Student: The target is large ribosomal subunit protein uL29, from the unclassified Parcubacteria group.

Target sequence: MKIRDIKQKTEKELKDAHAQLTIKLRSLRFDLKLAKLQSTHVIRQTKQDIARVLTVLQEKHGSSETKTE

Starting binder: QSLSRAERRRHRRALREFVDEEERDFAGEDDEIARLARAIRSGRASPRDRRKLEIAREIRRSAETAFERVVREALAQ

Tutor: All structures here, and all gains or losses in binding, are computed rather than measured.

Student: After I59V, how well does this binder bind?

Tutor: Probably better than before. This helix 2 side chain shifts from the target's L54 to its H18, while binder E21 gains a salt bridge to target R29 and binder E54 meets target H61. The smaller valine may let the helices settle differently. This becomes the parent sequence.

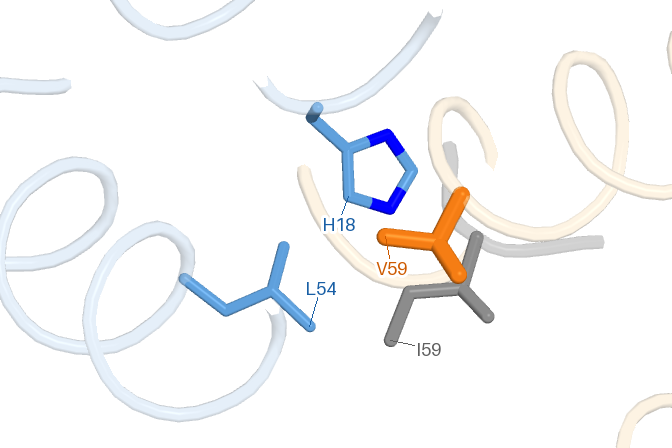
I59V beside target H18 and L54, with the old side chain gray, the new one orange and target residues blue. Dashes in these pictures mark polar contacts in a single prediction; the description keeps to bonds found in a majority of the models.

Student: Suppose someone swaps in A14R+F18Y+R51E+V59Y. Is that an upgrade?

Tutor: No, a large predicted downgrade, with no reliable complex. In the parent sequence, helix 1's A14 and F18 cover target K33, L34, R26 and F30. Arginine beside K33 could bring repulsion, and tyrosine at 59 could crowd target H18, but neither is tested alone.

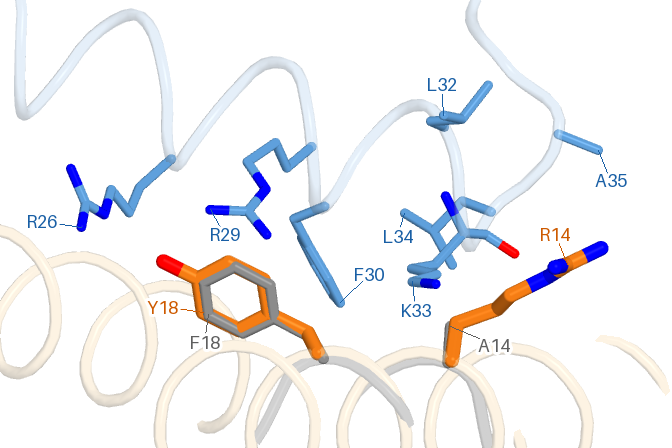
F18Y and A14R, overlaid on the earlier pose, near target F30, K33 and L34.

Student: With L15R+D25R+E29Q+A66V, is the binder stronger or weaker?

Tutor: Much weaker in the prediction, with no trustworthy pose. On helix 1, L15 loses its hydrophobic match for target F30, and D25R turns a salt bridge with target R29 into likely repulsion. Valine also adds bulk where helix 2 meets target T22 and I23.

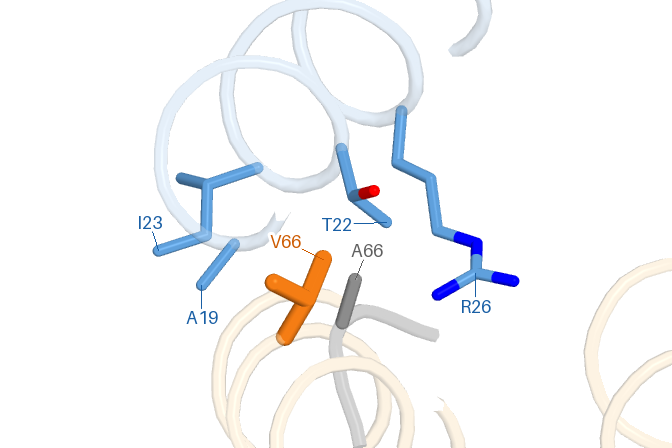
A66V with target A19, T22, I23 and R26.

Student: How well does it bind after R48E+A63L?

Tutor: Probably far less well; the placement becomes uncertain. Both sit on helix 2, where R48 only grazes target Q58, and A63 target T22 and R26. Leucine may lack room, but such light contacts don't settle the cause.

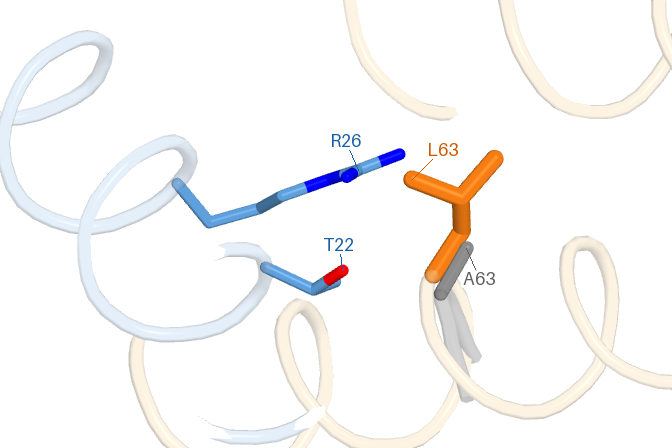
A63L, overlaid on the earlier pose, near target T22 and R26.

Student: Would S62H+R69L be an upgrade?

Tutor: Yes, a large predicted upgrade. On helix 2, serine hardly reaches the target, whereas histidine lies against its K15, H18 and A19 and hydrogen-bonds to H18. Leucine keeps arginine's contact with target I23, offering a nonpolar partner. Either may help, despite binder E58 losing its salt bridge to target K15. Both join the parent sequence.

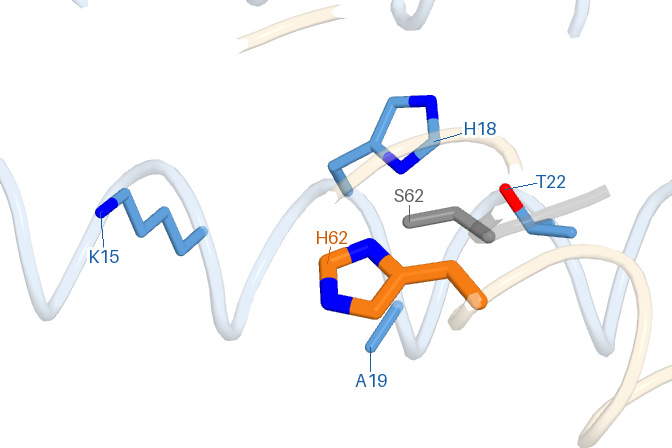
S62H among target K15, H18, A19 and T22.

Student: Does H11Y+A63G make it stronger or weaker?

Tutor: Much weaker, by prediction, and no dependable pose emerges. H11 on helix 1 rests on target L34 in the parent sequence. Tyrosine might alter that fit, or flexible glycine might loosen helix 2.

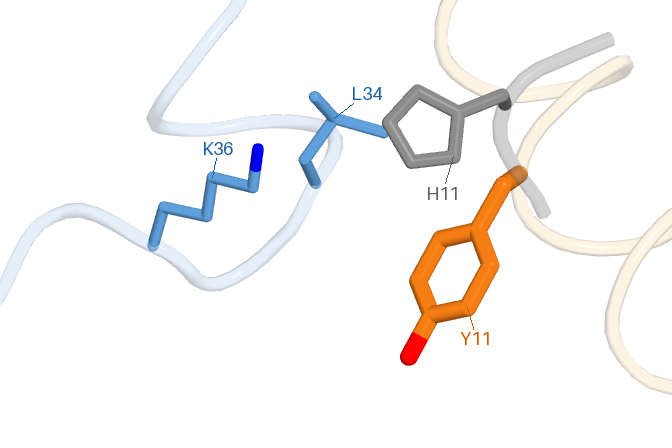
H11Y, overlaid on the earlier pose, near target L34 and K36.

Student: How does it bind after E17S+I40V+E58I+E64Q?

Tutor: Probably better. On helix 1, serine keeps the contact with target K33 and adds a hydrogen bond. On helix 2, isoleucine replaces glutamate against target K15, perhaps suiting lysine's hydrocarbon stem. Positions 40 and 64 make no lasting target contact. The credit can't be divided, and all four enter the parent sequence.

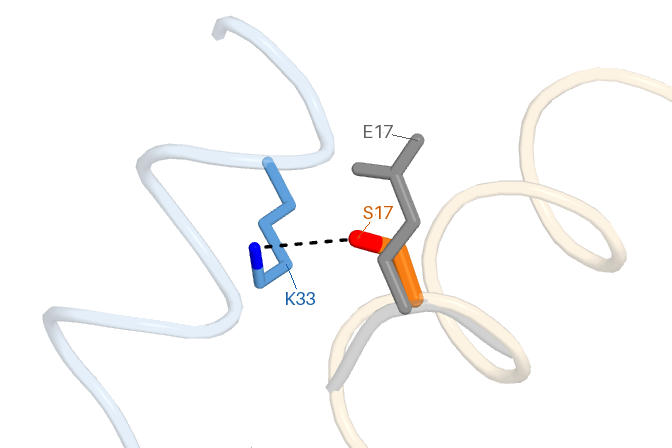
E17S beside target K33.

Student: Is swapping in R10S+D20R+K52R+E54A an upgrade?

Tutor: No, the prediction is more of a wash. Alanine at 54 still touches target H61, giving up a hydrogen bond but also an unfavorable charge near target E65, which may cancel out. The other positions have little or no target contact. The parent sequence stays.

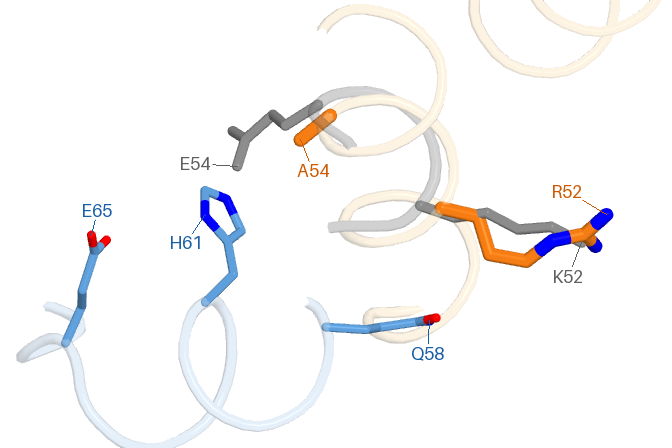
E54A and K52R with target Q58, H61 and E65.

Student: Stronger or weaker with L15Y+R51Q+V59I+V70I?

Tutor: Predicted to be much weaker. None of these positions keeps a steady contact: 15 and 70 leave target F30, 51 leaves H61, and 59 leaves H18 and L54. Binder I55 also loses target H61. Larger side chains may spoil the fit, though no single cause stands out.

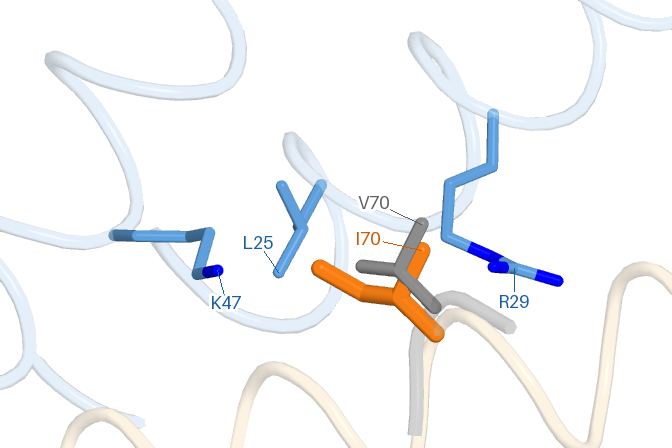
V70I, with the old binder overlaid on the new pose, near target L25, R29 and K47.

Student: What about binding after A14V+I55P+V59T+V70N?

Tutor: Probably far poorer, with no convincing pose. Proline could kink helix 2 where I55 meets target L57, Q58 and H61. Threonine and asparagine put polar groups at contacts with target L54 and F30, and valine enlarges position 14.

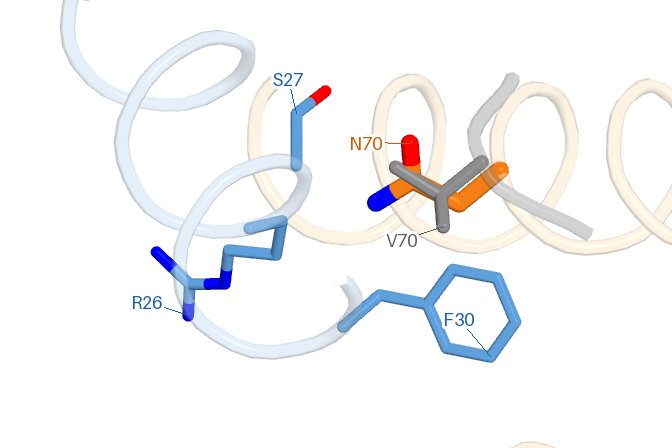
V70N, overlaid on the earlier pose, near target R26, S27 and F30.

Student: Would A14D+R51W+I58R+A74L be an upgrade?

Tutor: No, a steep predicted downgrade, leaving the placement unresolved. Aspartate brings charge beside target L34, and arginine could repel target K15. Tryptophan and leucine add bulk to helix 2 where it meets target H61 and F30. Any could contribute.

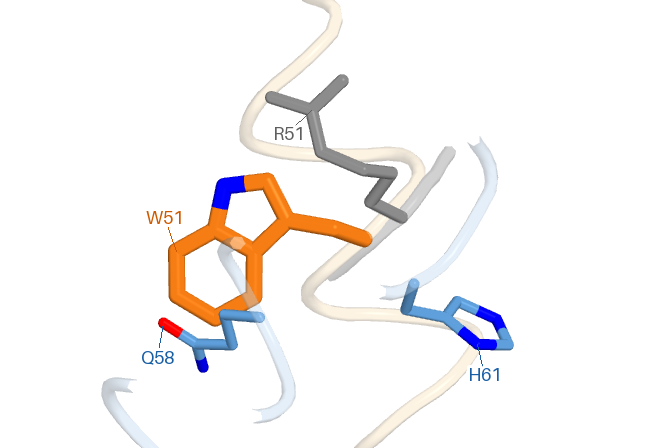
R51W, overlaid on the earlier pose, near target Q58 and H61.

Student: Is I55V+H62N+A66L+A74R stronger or weaker?

Tutor: Much weaker in the model, which finds no reliable arrangement. Along helix 2, the design trims I55, removes the ring lying against target H18, and enlarges the alanines facing target T22, I23 and F30. Gaps and crowding are both plausible.

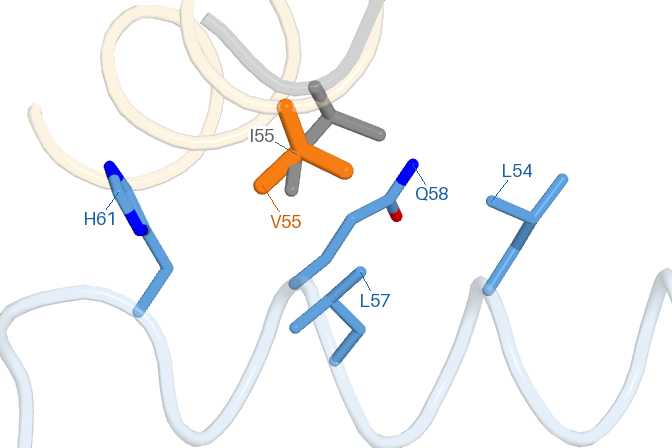
I55V with target L54, L57, Q58 and H61.

Student: After D25E, how well does it bind?

Tutor: Probably about as well as before. The longer acid on helix 1 forms salt bridges with target R26 as well as R29, and binder F18 now touches R29. Binder E22 already pairs with both arginines, so perhaps little is left to gain. D25 stays.

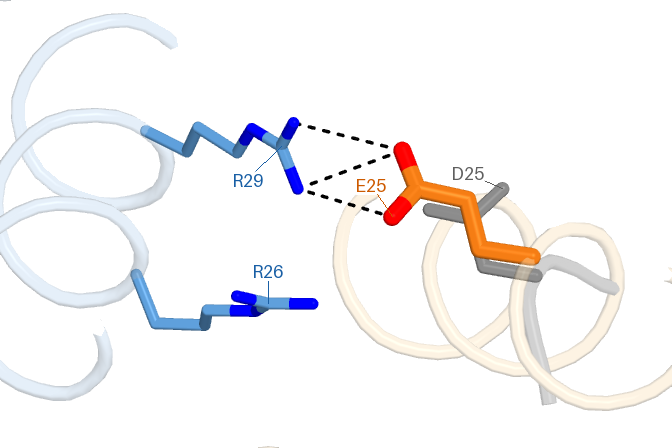
D25E beside target R26 and R29.

Student: Suppose A14F goes in. Is that an upgrade?

Tutor: No, a large predicted downgrade, without a credible pose. Alanine sits against target K33 and L34, and the ring probably has no room. That would fit the losses in designs carrying arginine, valine or aspartate here, though only this mutation stands alone.

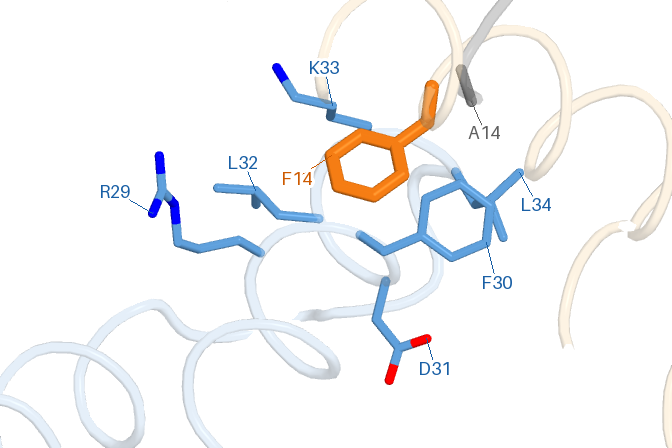
A14F, overlaid on the earlier pose, near target F30, K33 and L34.

Student: Does S17E+E21D+E29Q+A39L give a stronger or weaker binder?

Tutor: Neither; predicted binding is comparable. On helix 1, position 17 still touches target K33 without the hydrogen bond, and the shorter D21 keeps its salt bridge to K33 but loses target R29. Binder positions 29 and 39 hardly engage. Those lost bonds appear dispensable here, and the parent sequence stays.

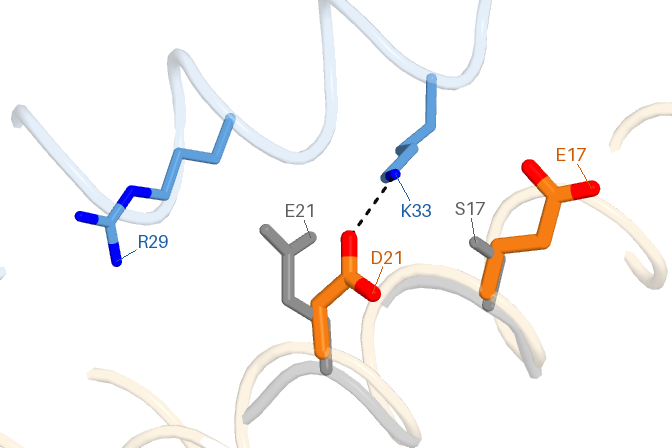
E21D and S17E with target R29 and K33.

Student: How well does it bind with H11Y+D25E?

Tutor: Probably about the same. Tyrosine reaches target F30 as well as L34, and E25 again pairs with both arginines, while binder H62 loses target T22. Neither mutation is kept. Since tyrosine is tolerated here, A63G becomes the likelier cause of the earlier H11Y+A63G loss, although the parent sequence has since changed.

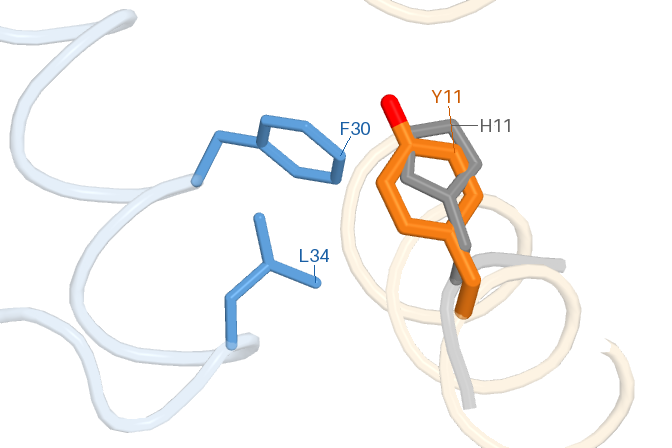
H11Y beside target F30 and L34.

Student: Would R10F+I58H+V59M+H62I be an upgrade?

Tutor: No, a large predicted downgrade. F10 gains contact with target L34, and positions 58 and 59 keep their partners. But I62 touches only target A19, losing K15, H18, T22 and the hydrogen bond. Binder E54 and A66 also lose packing against target H61 and R26. Removing histidine 62 is a plausible cause, though not an isolated one.

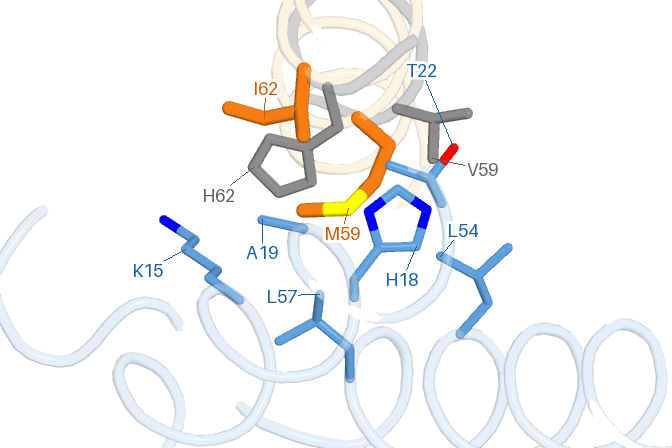
H62I and V59M with target K15, H18, A19, T22, L54 and L57.

Student: Which design comes out best overall?

Tutor: The one carrying E17S+I40V+E58I+I59V+S62H+E64Q+R69L, with a confidently modelled interface and far better predicted binding than the start.

Final sequence: QSLSRAERRRHRRALRSFVDEEERDFAGEDDEIARLARAVRSGRASPRDRRKLEIARIVRRHAQTAFELVVREALAQ

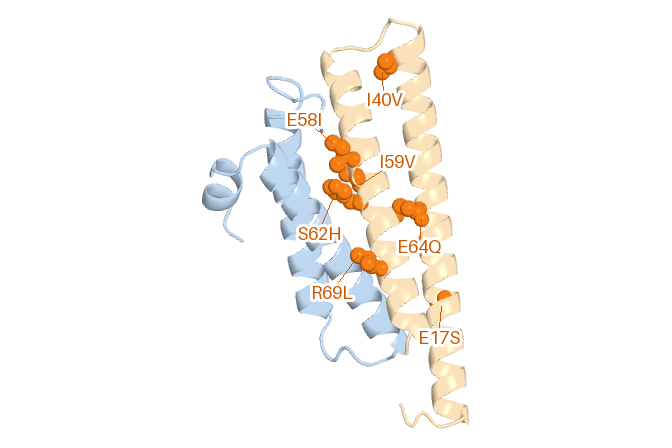
The final complex, with the target pale blue, the binder pale orange and side chains that differ from the start as orange spheres.

Student: What does this target want from a binder?

Tutor: The predictions favor nonpolar binder residues L15, F18, V70 and A74 around target F30, with small A14 against K33 and L34. Acids at binder positions 21, 22 and 25 complement target R26, R29 and K33, though an extra salt bridge brings no clear gain.

On helix 2, they favor valine over isoleucine at 59, and histidine at 62 against target H18. Binder I55 covers target L57, Q58 and H61, I58 meets K15, and A66 and L69 meet I23.

The clearest thing to avoid is bulk at 14. Designs with several mutations also suggest avoiding larger residues at 66 and 74, positive charge facing the target's basic residues, proline or glycine within helix 2, and loss of histidine 62.